Mutating a minibinder against peptidyl-prolyl cis-trans isomerase

The starting design was a 65-residue, three-helix minibinder, set with its second and third helices against the target, a peptidyl-prolyl cis-trans isomerase. All structures and binding outcomes here were computed, not measured.

Target sequence: MTRQPGMYATFETTEGTIVCRLFDKEAPKTVANFVDLAEGKREWKHPATGKKSNDRLYDGTIFHRVIPDFMLQGGDPQGTGTGGPGYQFEDETKGSPHKFDKPGKLAMANAGPNTNGSQFFITVVPTDWLTGKHTIFGEVVEGQDVVNKITKVPRARNDRPNKDVVLKKVTIEKA

Starting binder: SFRERIKELRREYLEEIRRRGGNPSDEEAQRIFKEVLERVGDISYSRLAEVHKVLRDVVRRVRSE

Predicted complex (target, then binder):
Amino acid sequence: MTRQPGMYATFETTEGTIVCRLFDKEAPKTVANFVDLAEGKREWKHPATGKKSNDRLYDGTIFHRVIPDFMLQGGDPQGTGTGGPGYQFEDETKGSPHKFDKPGKLAMANAGPNTNGSQFFITVVPTDWLTGKHTIFGEVVEGQDVVNKITKVPRARNDRPNKDVVLKKVTIEKA
Amino acid sequence: SFRERIKELRREYLEEIRRRGGNPSDEEAQRIFKEVLERVGDISYSRLAEVHKVLRDVVRRVRSE
Repeated sequence: MTRQPGMYATFETTEGTIVCRLFDKEAPKTVANFVDLAEGKREWKHPATGKKSNDRLYDGTIFHRVIPDFMLQGGDPQGTGTGGPGYQFEDETKGSPHKFDKPGKLAMANAGPNTNGSQFFITVVPTDWLTGKHTIFGEVVEGQDVVNKITKVPRARNDRPNKDVVLKKVTIEKA
Repeated sequence: SFRERIKELRREYLEEIRRRGGNPSDEEAQRIFKEVLERVGDISYSRLAEVHKVLRDVVRRVRSE
């Protein structure tokens, strides 16, 4: 396997595999947070129980919101869109060269400026109206077709898939 | 309020698309939306689906006219 040097995240899902290159130079705090939560190397607080955990946060989570021609969203240990890891941290948008000018951007969901937690989304179209408002911390290098497929699964009116699409495991690899 | 801002965004976006001829390509629709968002001002980031719904619904409406 001959991959460019860099940090990569492999998302093993019930619909297939997605691989993203992580932008650890442009969004170092965001990438460190994502990687540490994925590997169980950062304490977090489960929103449903209030209990602290060092479990691998992303393993077994779902994509709780999928919107055709827009994005898929996941990374909430509560699985509802209202949860996170029990803390928030600052945006890494200032000075970033990354824009939502192409499909396949991996970015942090938030509730306004500097409210990043664990939730993320992956785009399937350009969404440049989001540039500067969400930290872009990676991009899809393999499996854009899987991302696209997930956004089109049957779903409820609130965009929740009728049958859970599970993020089974996130594996971090340095190439 | 967020409701008032969404109503304003929808109105402004629809008017702008119509002013430009009323049949944008997907790329044009995105570009116009960004311009209108910048004009209207701050919108809650946690409401991404509701903001995207404005774009989708207005484009669908214009294309069906």

The interface centred on the target's Trp129. From binder helix 2, Phe33, Lys34 and Leu37 lay against it and Gln30 hydrogen-bonded to it; from helix 3, Leu48, Val51 and His52 closed in. Leu48 and His52 also met the target's Phe70, while Tyr45 rested on target loops around Pro113 and His134. Each mutant was made from, and compared with, the incumbent, the best design up to that point.

1. Leu55Gln changed a helix 3 leucine that grazed the target's Trp129. The predicted effect was affinity-reducing, and the mutant was dropped. No reliable pose emerged, so one can only infer that a polar amide suited this greasy edge less well.

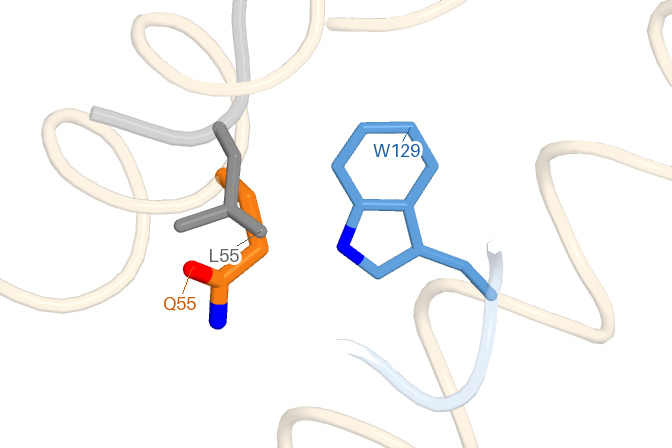
Leu55Gln beside the target's Trp129, with the old side chain gray, the new one orange and target residues blue. These views use one predicted model apiece and draw its polar contacts as dashes; the text goes by what most predictions agree on, which may be fewer bonds.

2. Leu37Ala and Leu48Tyr altered two leucines touching the target's Trp129, the second also reaching Phe70 and His134. This variant was predicted to bind far worse. Its placement was uncertain; alanine may have left a gap, or tyrosine crowded the site.

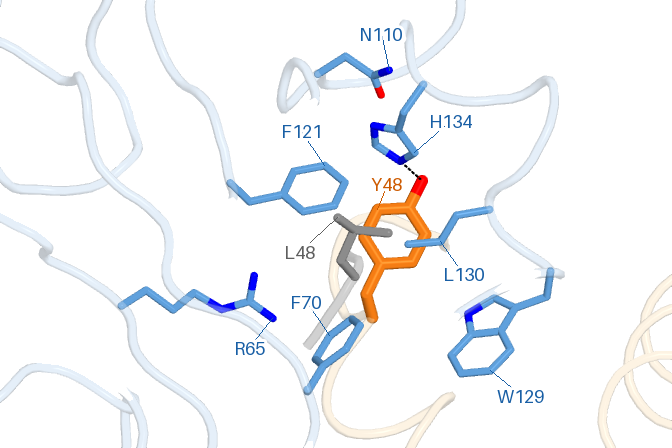
Leu48Tyr among the target's Phe70, Trp129, Leu130 and His134.

3. Leu48Thr came with Leu55Phe, changing the leucine among the target's Phe70, Trp129 and His134 and the one skimming Trp129. Given these, the binder was predicted to bind worse. Thr48 only brushed the target's Phe70, Leu130 and His134, and Phe55 found no lasting partner, suggesting a loss of hydrophobic contact.

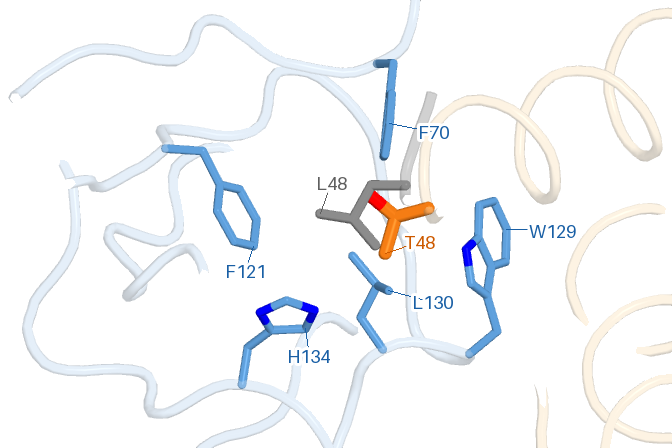
Leu48Thr near the target's Phe70, Trp129, Leu130 and His134.

4. His52Tyr replaced a helix 3 histidine lying against the target's Phe70 and Trp129. The predicted effect was affinity-enhancing, and this became the incumbent. Tyr52 kept both contacts and added the target's Ile67, its larger ring presumably covering the hydrophobic patch more fully. The binder's Gln30 also settled against the target's Trp129, and its Lys53 formed a salt bridge with the target's Asp159.

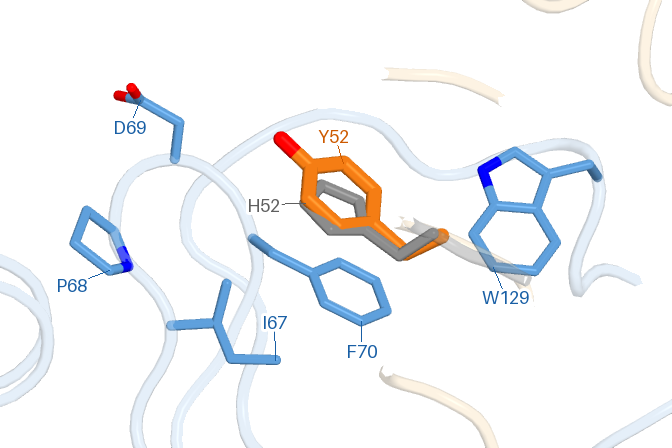
His52Tyr beside the target's Ile67, Phe70 and Trp129.

5. Leu37Gly, Glu50Asp and Leu55Ile came together; both leucines now rested on the target's Trp129, while Glu50 had no regular partner. The variant bound far worse in the prediction, with no dependable pose. Glycine removes the side chain and destabilizes helices, making it a plausible but unproven culprit.

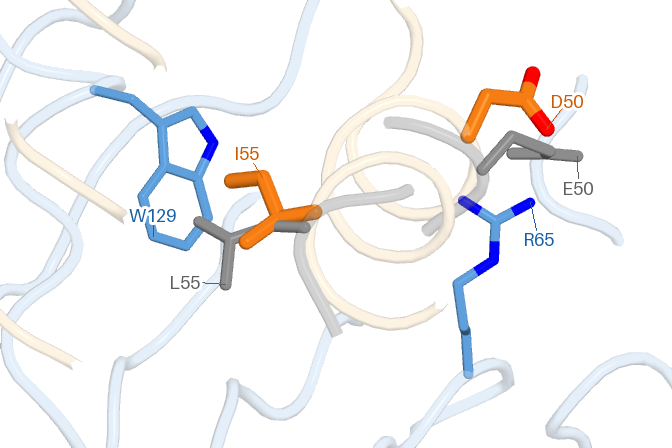
Leu55Ile and Glu50Asp with the target's Arg65 and Trp129.

6. Phe33Leu and Lys53Glu changed a ring against the target's Trp129 and the lysine paired with its Asp159. So mutated, the binder was expected to bind far worse. The complex could not be placed reliably. Losing aromatic contact or setting an acid near Asp159 could each explain that.

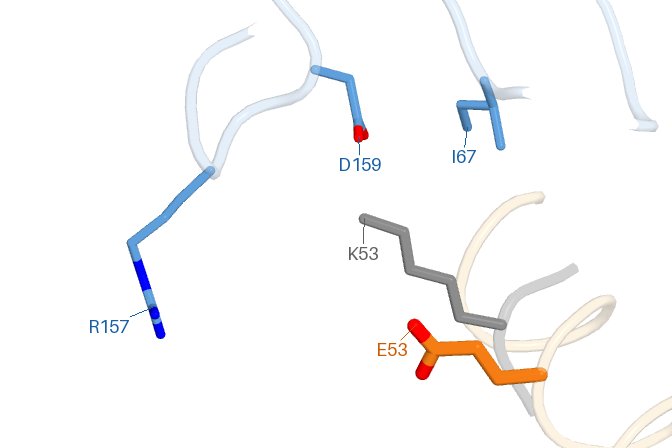
Lys53Glu near the target's Ile67, Arg157 and Asp159.

7. Gln30Glu was paired with Phe33Leu. Both original residues touched the target's Trp129, and Gln30 hydrogen-bonded to the target backbone at Pro126 and Asp128. The computed effect was strongly affinity-reducing, leaving no trustworthy pose. Glutamate cannot donate hydrogen bonds as glutamine does, though Phe33Leu, shared with the previous mutant, was also suspect.

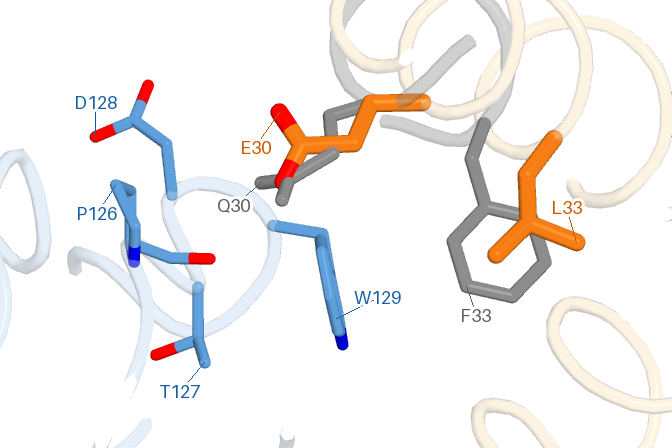
Gln30Glu and Phe33Leu beside the target's Pro126, Asp128 and Trp129.

8. Tyr45Phe and Ser46Asp altered the start of helix 3, where the tyrosine leaned on the target's Lys133 and His134, and the serine on Ala111. This variant was predicted to bind better and took over as incumbent. The pose shifted: Phe45 sat among the target's Phe70, Met71, Gln73, Ala109, Phe121, Leu130 and His134, with a main-chain hydrogen bond to Asn110. Asp46 formed a salt bridge with the target's Arg65 and hydrogen-bonded to Gln73. Shedding the hydroxyl may have let the ring enter a largely hydrophobic pocket while the acid secured its rim, but neither mutation was tried alone.

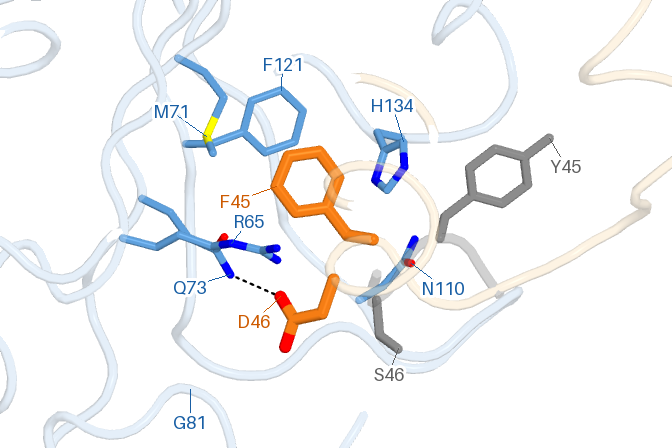
Tyr45Phe and Ser46Asp with the target's Arg65, Met71, Gln73, Asn110, Phe121 and His134.

9. Arg5Leu, Leu37Val and Ala49Val were combined. Arg5 made no sustained target contact, Leu37 touched the target's Trp129, and Ala49 skimmed Arg65, Ile67 and Phe70. With these, the binder was expected to bind better, and all were carried forward. Leu5 stayed out of the interface, Val37 met the target's Trp129 and Lys133, and Val49 pressed on Arg65 and Phe70. The valines may have fitted the shifted pose more snugly, although Phe45 lost contact with the target's Phe70 and Leu130.

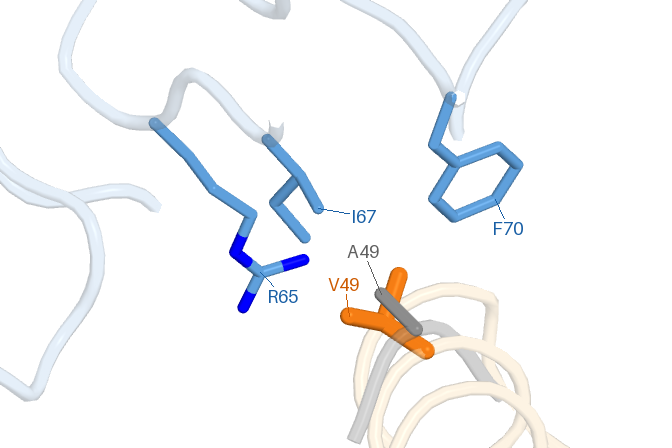
Ala49Val facing the target's Arg65, Ile67 and Phe70.

10. Arg60Lys changed a helix 3 arginine that just reached the target's Asp69. It was predicted to be affinity-neutral, and the incumbent stayed. Lys60 held no contact, suggesting that this peripheral encounter mattered little.

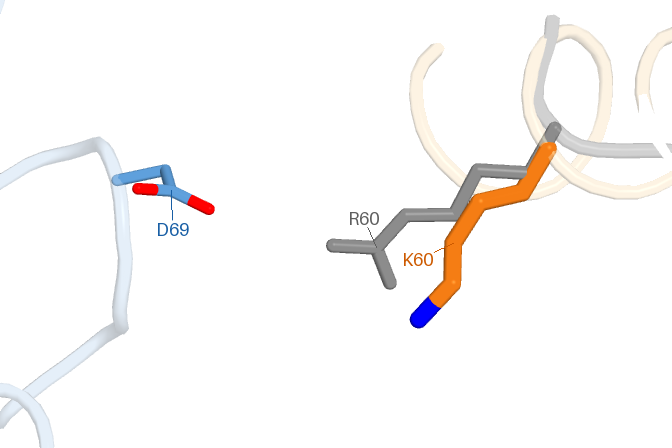
Arg60Lys near the target's Asp69.

11. Asp42Glu lengthened a loop residue that touched the target's Pro113 and paired with Lys133. The variant bound about equally in the prediction and was not kept. Glu42 retained the proline contact without the salt bridge, which was apparently dispensable.

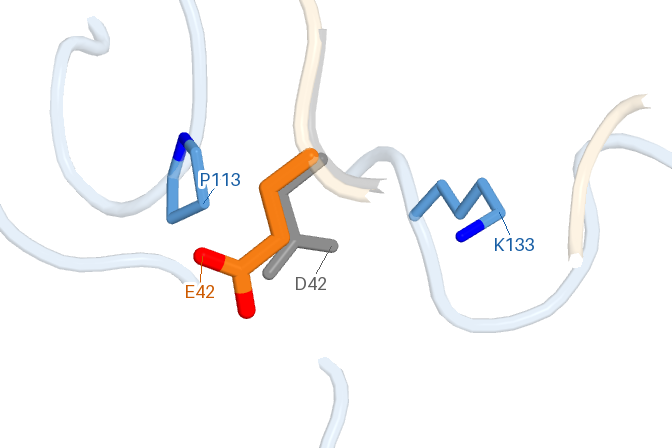
Asp42Glu with the target's Pro113 and Lys133.

12. Lys34Asn, Phe45Tyr and Leu48Ile came together. Lys34 grazed the target's Trp129, Phe45 filled the pocket by Met71 and Phe121, and Leu48 brushed Leu130, Lys133 and His134. Given these, the binder was expected to bind far worse. No convincing pose remained. Tyrosine had been accommodated at position 45 in the earlier pose, but its hydroxyl may not suit the pocket; the other mutations could also be responsible.

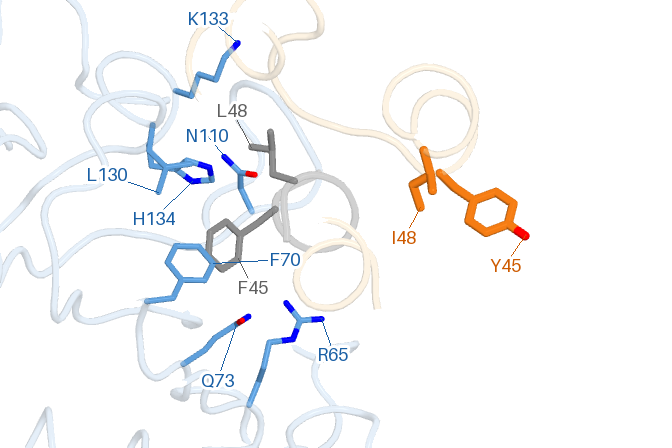
Phe45Tyr and Leu48Ile, laid onto the earlier design's pose, near the target's Phe70, Gln73, Asn110 and His134.

13. Gln30Tyr, Phe45Asn and Lys53Asn replaced the hydrogen-bond partner of the target's Trp129, the pocket ring, and the lysine paired with the target's Asp159. The predicted effect was strongly affinity-reducing. The binder had no secure placement, plausibly because several anchors were disturbed at once.

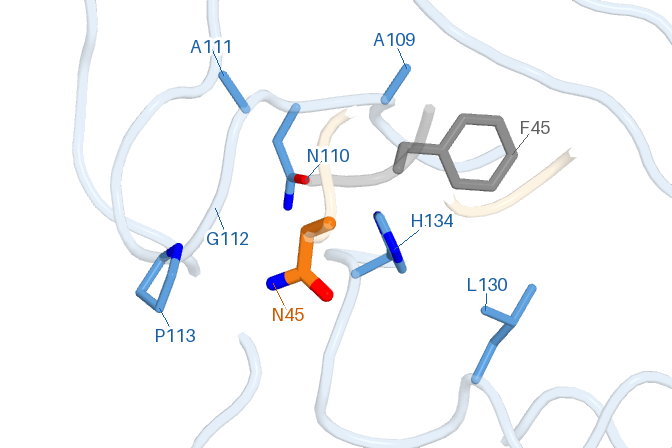
Phe45Asn, laid onto the earlier design's pose, near the target's Ala109, Asn110 and His134.

14. Lys34Phe and Phe45Ser changed the lysine skimming the target's Trp129 and the ring beside its Met71 and Phe121. This variant was modelled as binding far worse, again without a reliable pose. A small, polar serine would leave the pocket largely empty, though Lys34Phe may have contributed.

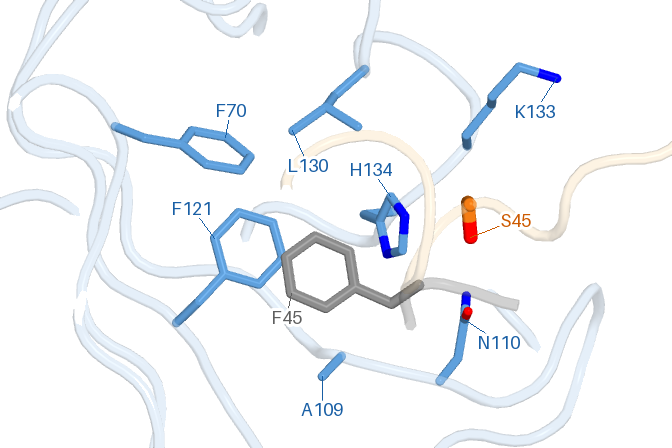
Phe45Ser, laid onto the earlier design's pose, near the target's Phe70, Ala109, Phe121 and His134.

15. Phe33Tyr and Glu38Asp altered helix 2, where the phenylalanine lay against the target's Trp129 and the glutamate had no stable partner. With these, the binder was predicted to bind better, and the mutant became the incumbent. Tyr33 preserved the aromatic contact, and Asp38 lightly touched the target's Lys133. Charge attraction may have helped, but the contacts do not clearly explain the gain.

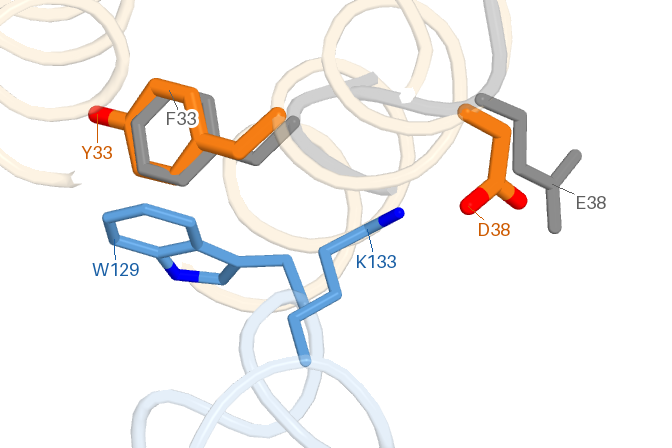
Phe33Tyr and Glu38Asp with the target's Trp129 and Lys133.

16. Glu4Arg, Val40Ala and Leu48Ala were combined; only Leu48 was in steady contact, with the target's His134. The computed effect was strongly affinity-reducing. Ala48 touched the target's Trp129 instead, while Arg4 and Ala40 stayed clear. The binder's Gln30 gained a hydrogen bond to the target's Pro126 backbone, and Asp38 a salt bridge to its Lys133, evidently without compensating. Lost bulk at position 48, or a looser binder core, may have been the cost.

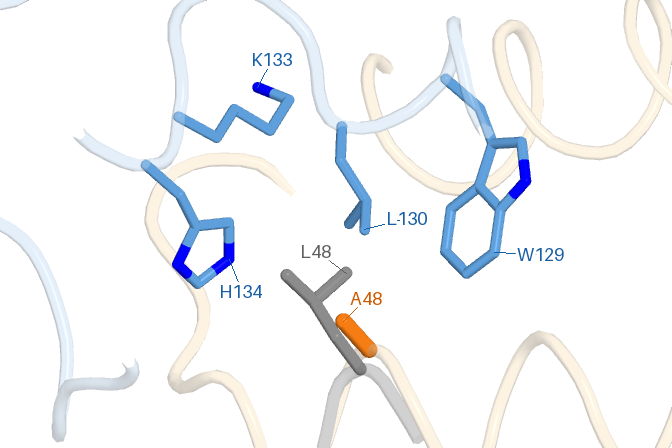
Leu48Ala near the target's Trp129, Leu130, Lys133 and His134.

17. Ile6Leu and Ile17Leu changed helix 1 residues with no persistent target contact. The variant was predicted to bind about equally, so the incumbent stood. Neither leucine engaged the target, as might be expected of conservative swaps away from the interface. Elsewhere, the binder's Glu50 paired with the target's Arg65 but neared its like-charged Asp159, and Gln30 lost its hydrogen bond to the target's Trp129.

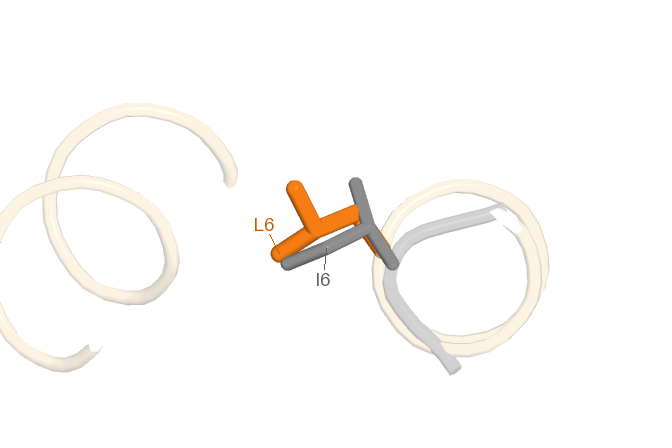
Ile6Leu, with no target residue close enough to be drawn.

The best design overall was mutant 15, carrying Arg5Leu, Phe33Tyr, Leu37Val, Glu38Asp, Tyr45Phe, Ser46Asp, Ala49Val and His52Tyr. It was predicted to bind far better than the start, with a confidently modelled interface.

Final binder: SFRELIKELRREYLEEIRRRGGNPSDEEAQRIYKEVVDRVGDISFDRLVEVYKVLRDVVRRVRSE

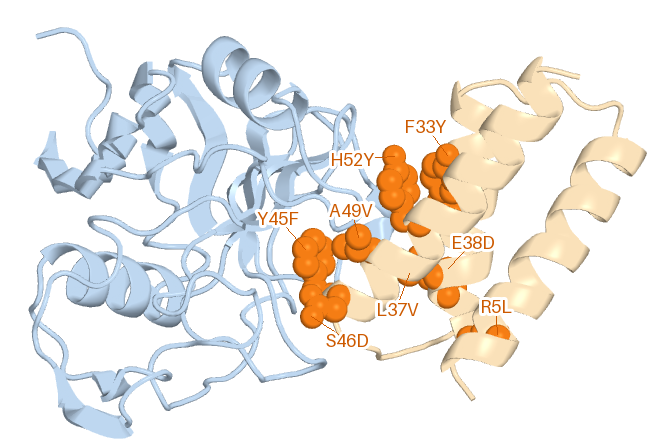
The final complex, with the target pale blue, the binder pale orange and side chains that differ from the start as orange spheres.

The predictions favored a binder that gripped two neighboring sites. Around the target's Trp129, they favored an aromatic ring at binder position 33, valine or leucine at 37, a hydrogen-bonding glutamine at 30, and tyrosine at 52, which also covered the target's Phe70. In the pocket lined by the target's Met71, Ala109, Phe121 and His134, they favored phenylalanine at 45, supported by leucine at 48 and valine at 49. At the rim, the preferred designs set aspartate at 46 against the target's Arg65 and lysine at 53 against its Asp159.

Conservative swaps at binder positions 6, 17, 42 and 60 made little predicted difference. The predictions argued against glutamine at 55, leucine at 33, alanine or glycine at 37, small polar residues at 45, and replacing Leu48 or Lys53. Only the first of these, like the benefit of Tyr52, was seen in isolation; the rest were inferred from combined mutations.